# An antibody against a DUF551 protein: reading an acidic surface

A lone arginine stood out on a surface otherwise rich in aspartate and glutamate, with leucine, isoleucine and methionine among the acids. This site belonged to a DUF551 domain-containing protein from Nonlabens sp. YIK11, and the binder facing it was an antibody Fv.

Target sequence: MKWIKIDKDDLPKCEVLAANFQPKSRGYKEKMIGYLEKDNDLIICDNELEMLNHCTHYIDINKFDIKDA

Starting design: VH: EVQLVESGGGLIQPGGSLRLSCAASGFTFSRSTMSWVRQAPGKGLEWVSVISRSGRTAYADSVKGRFTISRDNSKNTLYLQMSSLRAEDTAVYYCARRQSVALRYWGQGTMVTVSS VL: DIQMTQSPFTLSASVGDRVTITCRASQSDIYYLNWYQQKPGKAPKLLIYAIDYLQSGVPSRFSGSESGTDFTLTISSLQPEDFATYYCQQSYSLPFTFGQGTKVEIK

Backbone model:
Amino acid sequence: MKWIKIDKDDLPKCEVLAANFQPKSRGYKEKMIGYLEKDNDLIICDNELEMLNHCTHYIDINKFDIKDA
Amino acid sequence: EVQLVESGGGLIQPGGSLRLSCAASGFTFSRSTMSWVRQAPGKGLEWVSVISRSGRTAYADSVKGRFTISRDNSKNTLYLQMSSLRAEDTAVYYCARRQSVALRYWGQGTMVTVSS
Amino acid sequence: DIQMTQSPFTLSASVGDRVTITCRASQSDIYYLNWYQQKPGKAPKLLIYAIDYLQSGVPSRFSGSESGTDFTLTISSLQPEDFATYYCQQSYSLPFTFGQGTKVEIK
């Protein structure tokens, strides 16, 4: 799996695994599955109820065979 | 241009039931996460419930099992069904629209009074 | 649940004063804190979101900052229209809890 750097002008429209890899930010190294949204300079991962701010990278989880435990 | 108008408040006896409505306009309601927040007289704000665009819900522990949040996207309307009402549920109830990480738009509220 | 402890409960100030309101989180890892202003008989109004982002139309005298579990709303020079009650809210983890409020009053 390889992290893709977010392009603020070309957000994926599918559900992704998003991450904040901005050093010294709150939520550094936190990850969330959801949809990416732009709010000014913030990139937010929205899983419909909760959110992860300052997302910098994502993985397109639809490219992998992910099985339930 | 975003408008949220709550209705359905009133005086009710303990143990009673009441349904609040929030009429929404000026945005795409069906794609929005919506919340209820309440404020008892002279007190602070208390988050009550949230419903996502796909219908996922969460509740404050103080109302769980007694209150049900729902939405009707064909009517652009948010609901809060309240049952087993208690005196401590007495409050102004606000409808709010989440945008980004915050409750960016609020209605003017509807008053619910539960008298013992 | 994340508890938000706001201080002071009441603050007396004069026009032109620098005003500081603090919100302390019960956890050190919250990422998002919002500030709302509420005037009597009115709905709350968003001032600052995500710790330090200023909502559109809010004067630049309002700012937010953080240190550890402490989050601060600052009004650099208090104006007559700023006499109100202020609430913090964490919006990271359900339930999205509010602080108890800080009423800013005329000295």
């Amino acid at each position: 799996m390889k992290w893709i750097k977010i392009d603020k002008d070309d957000l994926p429209k599918c559900e992704v695994l998003a991450a904040n890899f901005q050093p010294k930010s709150r939520g550094y190294k936190e990850k969330m599955i959801g949809y990416l949204e732009k709010d000014n300079d913030l990139i937010i991962c929205d899983n419909e109820l909760e959110m992860l701010n300052h997302c910098t990278h994502y993985i397109d989880i639809n490219k992998f065979d992910i099985k339930d435990a | 241009e975003v408008q949220l108008v709550e209705s359905g408040g009133g005086l009710i006896q303990p143990g009673g039931s009441l349904r609040l409505s929030c009429a929404a306009s000026g945005f795409t309601f069906s794609r929005s996460t919506m919340s209820w927040v309440r404020q008892a007289p002279g007190k602070g704000l208390e988050w009550v419930s949230v419903i996502s665009r796909s219908g996922r819900t969460a509740y404050a522990d103080s109302v769980k099992g007694r209150f049900t949040i729902s939405r009707d996207n064909s009517k652009n309307t948010l609901y809060l069904q309240m049952s087993s009402l208690r005196a401590e549920d007495t409050a102004v109830y606000y409808c709010a629209r989440r945008q980004s990480v915050a409750l960016r738009y609020w209605g003017q509220g509807t008053m619910v009074t539960v008298s013992s | 649940d994340i508890q938000m402890t706001q201080s002071p409960f009441t603050l007396s100030a004069s026009v032109g004063d620098r005003v500081t309101i603090t919100c302390r989180a019960s956890q050190s890892d919250i990422y998002y804190l919002n500030w709302y202003q509420q005037k009597p008989g009115k709905a709350p109004k968003l001032l600052i979101y995500a710790i330090d982002y200023l909502q559109s139309g809010v004067p630049s005298r309002f700012s937010g900052s953080e240190s550890g579990t402490d989050f601060t709303l600052t009004i650099s020079s208090l104006q007559p229209e700023d006499f109100a009650t202020y609430y913090c809210q964490q919006s990271y983890s359900l339930p999205f809890t509010f602080g108890q409020g800080t009423k800013v009053e005329i000295k």

Every structure and every effect on binding described here was computed, not measured. At each step a script made changes to the template, meaning the best design so far. Numbering is sequential along each chain and follows no antibody scheme. Binder residues are marked heavy or light, and unmarked residues are the target's.

## Light CDR1 and Arg26

The first step was light Ile30Ser. The isoleucine had hydrogen-bonded through its backbone to the target's Arg26. The variant's predicted interaction gained strength over the starting design, and it became the template. The serine only grazed Arg26, and light Tyr32 lost its packing against Met51, so the contacts did not explain the gain.

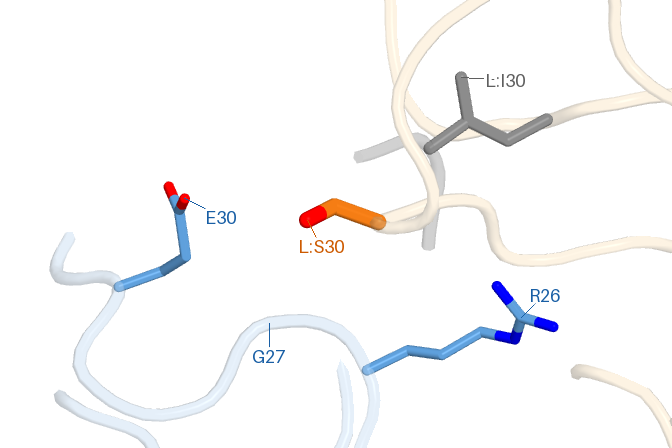
Light Ile30Ser beside Arg26, Gly27 and Glu30, with the old side chain gray, the new one orange and target residues blue. Here and below, any dashes link polar atoms that lie close in one sampled model; the text counts only contacts that most of the models share.

## The CDR3 loops and their light-chain neighbours

Heavy Arg98Val replaced an arginine that formed a salt bridge with Asp46, hydrogen-bonded to the backbone of Glu48 and Leu49, and lay against Met51. The computed verdict was far worse, and the change was dropped. The variant could not be placed on the target with confidence. Valine has no charge and no side-chain hydrogen-bond donors, so it probably left that whole polar network unserved.

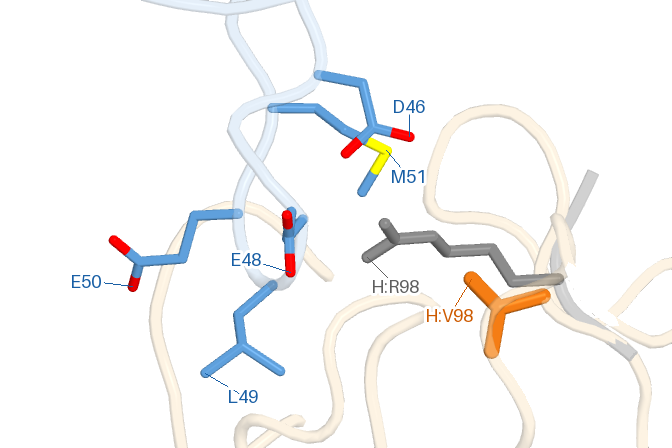
Heavy Arg98Val, laid onto the template's pose, with Asp46, Glu48, Leu49 and Met51.

In light Tyr49Lys/Tyr92Leu, the first tyrosine, a framework residue, had hydrogen-bonded to Asp39 and rested against it and Leu42. The second had only brushed Glu30, Glu50 and Met51. The variant was predicted to bind far worse and was set aside. No reliable binding geometry emerged. Lysine might have been a poor substitute for the ring despite the nearby acid, but the paired changes could not be judged separately.

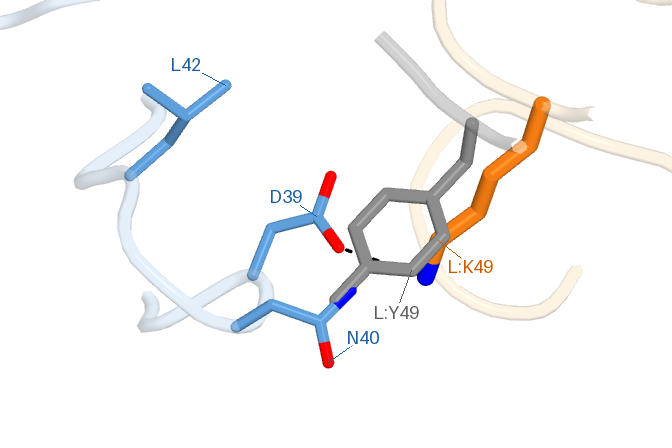
Light Tyr49Lys with Asp39, Asn40 and Leu42.

Light Ile51Val/Tyr92Pro altered two marginal contacts, the isoleucine's with Arg26 and the tyrosine's with Glu30, Glu50 and Met51. Of template and variant, neither was the better predicted binder, so the template stayed. Valine made no consistent contact, while proline settled against Met51. Light Ser30 gained a hydrogen bond to Glu30 and light Phe96 lost its packing on Glu50, shifts that may have cancelled out.

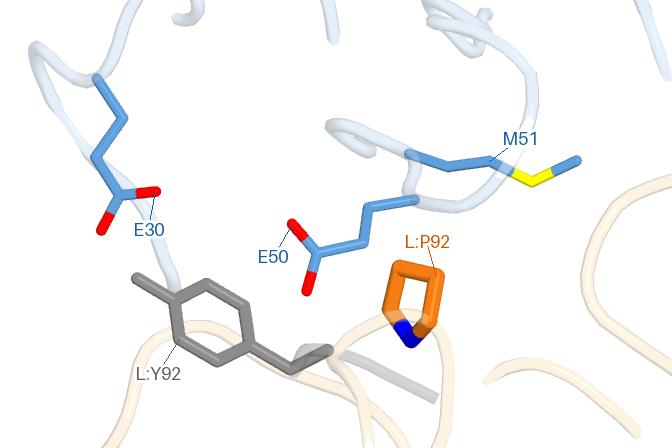
Light Tyr92Pro with Glu30, Glu50 and Met51.

Heavy Arg98Ile/Ser100Val exchanged the arginine paired with Asp46 and a serine hydrogen-bonded to Asp39. The modelled interaction lost a great deal of strength against the template, which was retained. The complex had no dependable arrangement, plausibly because two target carboxylates had been offered hydrocarbon in place of polar partners.

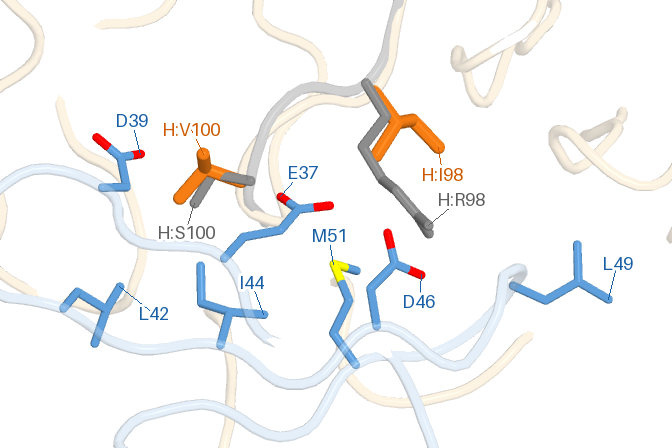
Heavy Arg98Ile/Ser100Val, laid onto the template's pose, with Asp39, Ile44, Asp46 and Met51.

Heavy Arg98Trp put a large aromatic group where arginine had bridged Asp46, the adjoining target backbone and Met51. The prediction was far worse, and the change was discarded. With the binding geometry uncertain, no new contacts could be assigned. Bulk and a single ring NH apparently could not replace a charged group with several donors.

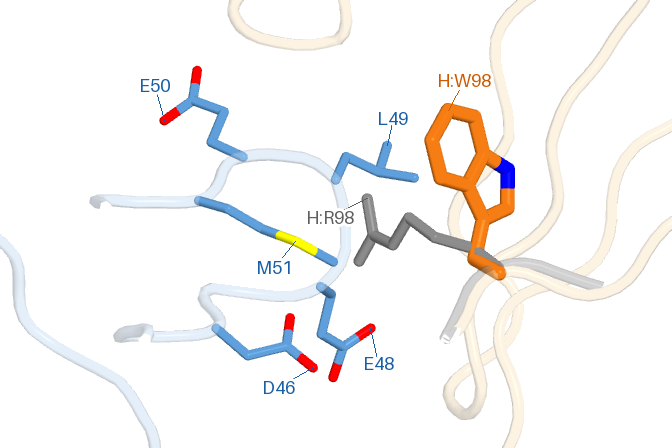
Heavy Arg98Trp with Asp46, Glu48, Leu49 and Met51.

## Heavy CDR2 and the Glu48 loop

Next came heavy Ser52Gly/Arg56Lys. The serine had hydrogen-bonded to Glu48 and touched Leu49, and the arginine had bonded to the Asn47 backbone and lain along Leu49. This variant was expected to bind better, and both changes were carried forward. Glycine made little contact, lysine packed against Glu48 and Leu49, and the backbone of heavy Arg53 gained a hydrogen bond to Glu48. The loop may have fitted more closely around that glutamate, though neither change could be credited alone.

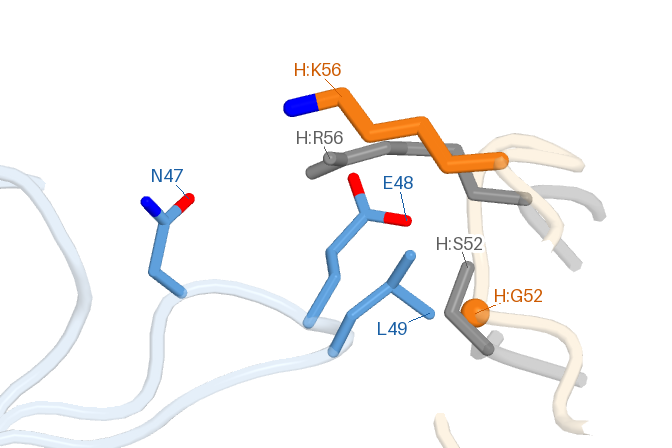
Heavy Ser52Gly/Arg56Lys with Asn47, Glu48 and Leu49.

Heavy Thr57Trp/Ser100Ile replaced a threonine that skimmed Leu49 and the serine bonded to Asp39. Neither design emerged as the better binder in the prediction, and the template stood. Tryptophan likewise only skimmed Leu49. Isoleucine packed against Asp39 and Ile44, while heavy Val101 lost its hold on Ile44, which suggested that contact had been redistributed with little net benefit.

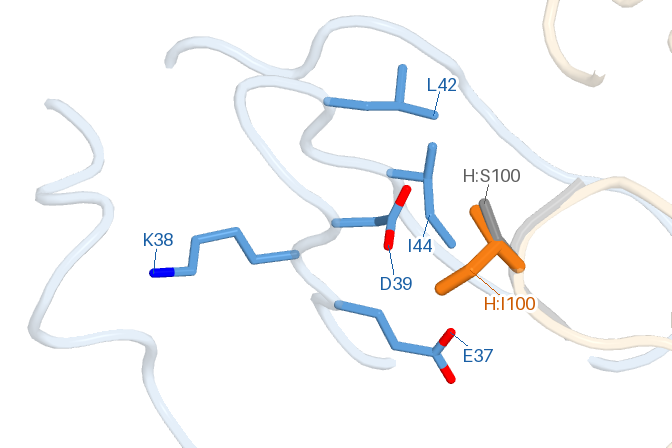
Heavy Ser100Ile with Asp39, Leu42 and Ile44.

## The acids Glu30, Asp46 and Asp39

Light Tyr92Gln changed a tyrosine that, in the current template, hydrogen-bonded to Glu30. The computed interaction kept about the same strength, and the change was not adopted. Glutamine made only glancing contact with Glu30, Glu50 and Met51, and light Ser30 lost a backbone hydrogen bond to Arg26 that this template had shown. Both bonds therefore seemed to contribute little.

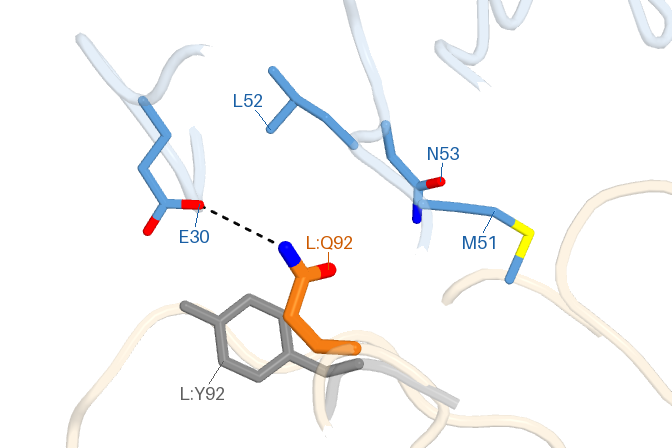
Light Tyr92Gln with Glu30, Met51, Leu52 and Asn53.

Heavy Gly55Val/Arg98Gly added a side chain at the fringe of Glu48 and removed the one paired with Asp46. The predicted result was far worse, leaving the template in place. No trustworthy pose was found. The earlier single substitutions made the missing arginine the likelier cause, although the valine may have contributed.

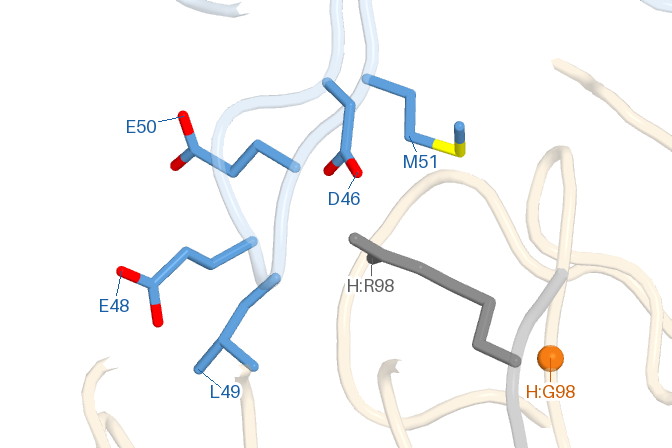
Heavy Arg98Gly with Asp46, Glu48, Leu49 and Met51.

Light Tyr49Ser shortened the framework residue that rested on Asp39 and hydrogen-bonded to it and Asn40. The variant was modelled as binding far worse and was rejected. Serine found no lasting contact, and the losses spread: heavy Arg98 gave up its bond to the Glu48 backbone, heavy Val101 its packing on Ile44, and heavy Arg104 its salt bridge with Asp39. The tyrosine probably helped seat the target against both chains, a task for which serine's hydroxyl lacked the reach.

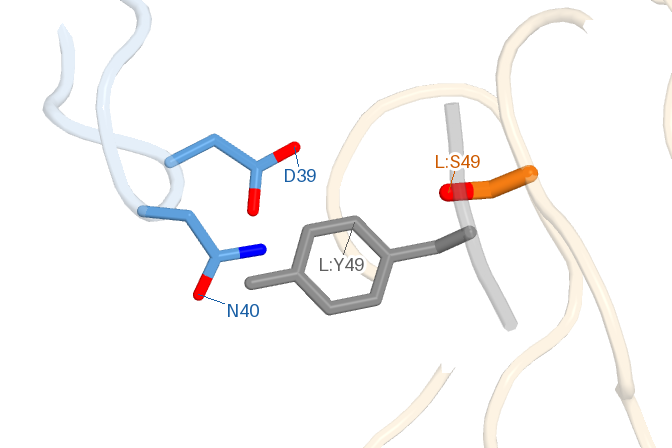
Light Tyr49Ser with Asp39 and Asn40.

## Light CDR1 between Arg26 and Asn53

Light Tyr31Asp/Tyr32Phe changed adjacent tyrosines. The first had lain against Arg26 and Gly27, while the second had covered Met51, Leu52 and Asn53 and bonded to the Asn53 backbone. Of the two designs, the variant was the better predicted binder, and it became the template. Aspartate formed a salt bridge with Arg26 and hydrogen bonds to Asn53 and His54, and phenylalanine packed against Ile44, Met51 and Asn53. Heavy Lys56 also gained a bond to the Asn47 backbone. Matching charge to charge and ring to hydrophobic patch apparently outweighed the contacts lost by heavy Val101, heavy Arg104 and light Phe71.

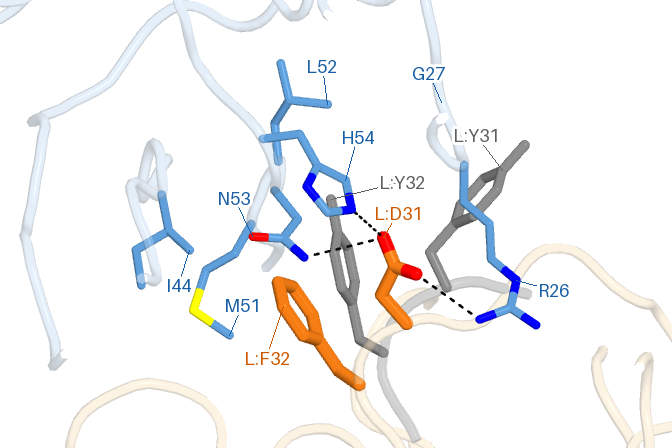
Light Tyr31Asp/Tyr32Phe with Arg26, Ile44, Met51, Asn53 and His54.

## The surface around Leu42

In light Tyr53Arg/Tyr92Ile, the first tyrosine had packed against Asn40 and Leu42, and the second had bonded to Glu30. The predicted interaction lost strength against the template, and the pair was dropped. Arginine kept contact with Leu42 and formed a salt bridge with Asp41, while isoleucine made a backbone-to-backbone bond with Met51. Heavy Arg104 regained Asp39, but light Phe96 came away from Glu50. These contacts did not clearly explain the decline.

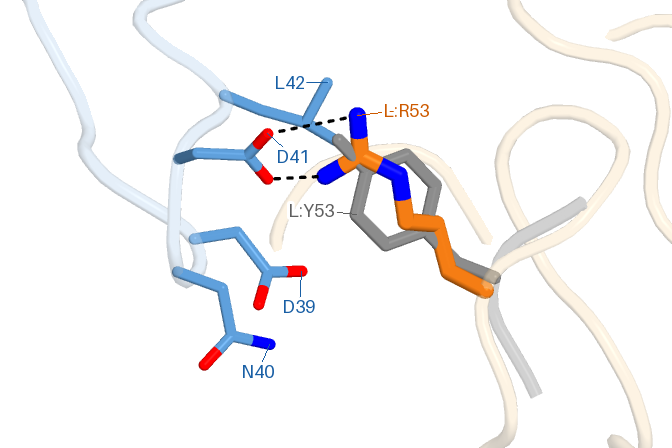
Light Tyr53Arg with Asn40, Asp41 and Leu42.

Heavy Ser100Gly/light Tyr53Arg replaced the serine on Asp39 together with the same tyrosine on Asn40 and Leu42. The computed call was no real difference, so the template remained. Arginine again paired with Asp41. Glycine made scant contact, but heavy Val101 now bonded through its backbone to Asp39 and packed against Leu42 and Ile44, while light Tyr49 lost Asp39. That acid seemed to have traded partners at little cost.

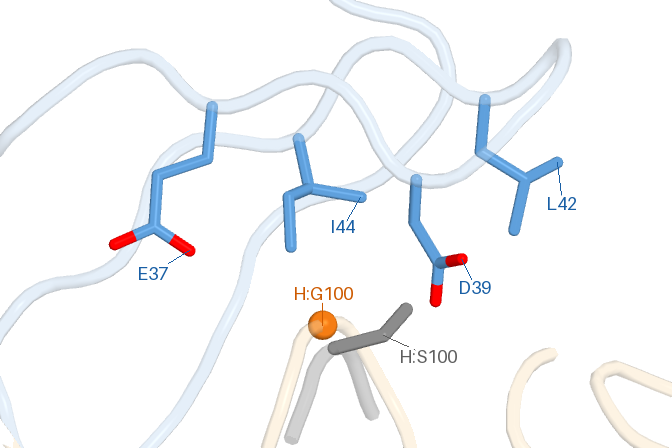
Heavy Ser100Gly with Glu37, Asp39, Leu42 and Ile44.

## The Arg26 side of the site

Light Asp31Tyr restored the original residue in place of the aspartate that engaged Arg26, Asn53 and His54. The variant was predicted to bind worse, and aspartate was kept. Tyrosine packed against Arg26 and Asn53 and bonded to Glu30. Heavy Val101 took over Ile44 from light Phe32, and heavy Arg104 recovered Asp39. This single change isolated a contribution from the aspartate, most likely through its salt bridge and hydrogen bonds.

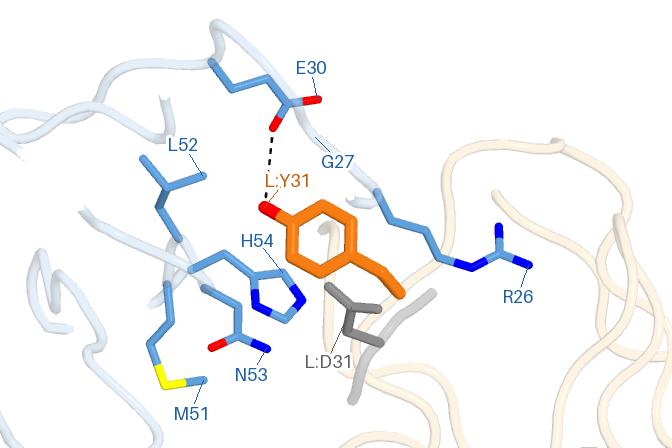
Light Asp31Tyr with Arg26, Glu30, Asn53 and His54.

## The heavy loops facing Asp39 and Asp46

Heavy Gln99Glu/Ser100Gly changed a glutamine with no regular target contact and the serine bonded to Asp39. Between template and variant the prediction favored neither, and the template was kept. Both new residues touched the target only lightly. Heavy Val101 again picked up Asp39, Leu42 and Ile44, perhaps offsetting hydrogen bonds lost from light Ser28 to Arg26 and from light Tyr49 to Asp39.

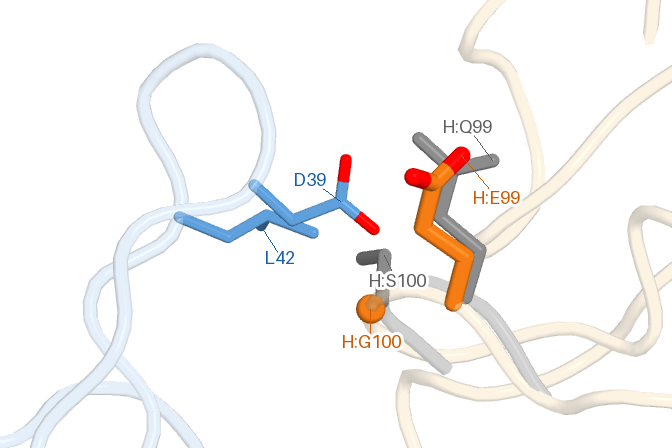
Heavy Gln99Glu/Ser100Gly with Asp39 and Leu42.

Heavy Thr33Glu/Ser100Gly replaced a threonine hydrogen-bonded to the Glu48 backbone, along with the serine on Asp39. The modelled interaction was weaker than the template's, and neither change was retained. Glutamate lay close to Asp46, and heavy Lys56 and heavy Arg98 lost their bonds to the target backbone. Glycine bonded through its backbone to Glu37, and heavy Val101 made the same gains as before. Because the glycine had been tolerated in other pairings, repulsion between the two acids was the likelier cause.

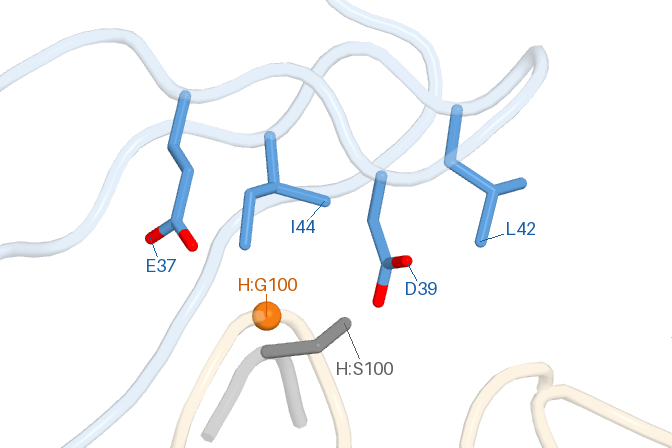
Heavy Ser100Gly with Glu37, Asp39, Leu42 and Ile44.

## The interface as a whole

The best design combined heavy Ser52Gly/Arg56Lys with light Ile30Ser/Tyr31Asp/Tyr32Phe. It was predicted to bind far better than the start, although its interface was modelled with only moderate confidence.

Final design: VH: EVQLVESGGGLIQPGGSLRLSCAASGFTFSRSTMSWVRQAPGKGLEWVSVIGRSGKTAYADSVKGRFTISRDNSKNTLYLQMSSLRAEDTAVYYCARRQSVALRYWGQGTMVTVSS VL: DIQMTQSPFTLSASVGDRVTITCRASQSDSDFLNWYQQKPGKAPKLLIYAIDYLQSGVPSRFSGSESGTDFTLTISSLQPEDFATYYCQQSYSLPFTFGQGTKVEIK

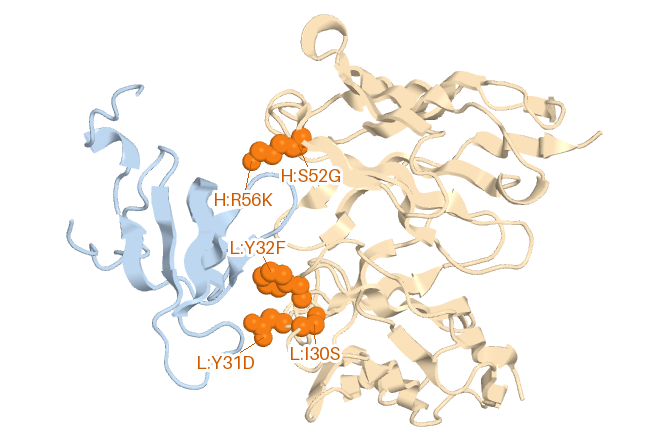
The whole final complex, with the target pale blue, the binder pale orange and side chains that differ from the start as orange spheres.

The predictions favored two anchors: arginine at heavy 98, engaging Asp46 and the adjoining backbone, and tyrosine at light 49, reaching Asp39 and Asn40. Every variant lacking either fared far worse. They also favored aspartate over tyrosine at light 31, opposite Arg26, and serine over isoleucine at light 30. Phenylalanine at light 32, on the Ile44 and Met51 patch, and glycine and lysine at heavy 52 and 56, beside Glu48, were supported only as parts of pairs. Heavy 100 and light 92 each accepted quite different side chains in some variants, without predicted gain.

The modelled results argued against replacing either anchor, and probably against an acid at heavy 33, near Asp46. Positive charge alone was not enough for this acidic target, since neither variant with a new salt bridge to Asp41 improved. The charges that the predictions favored most clearly were those that also hydrogen-bonded and packed against their surroundings.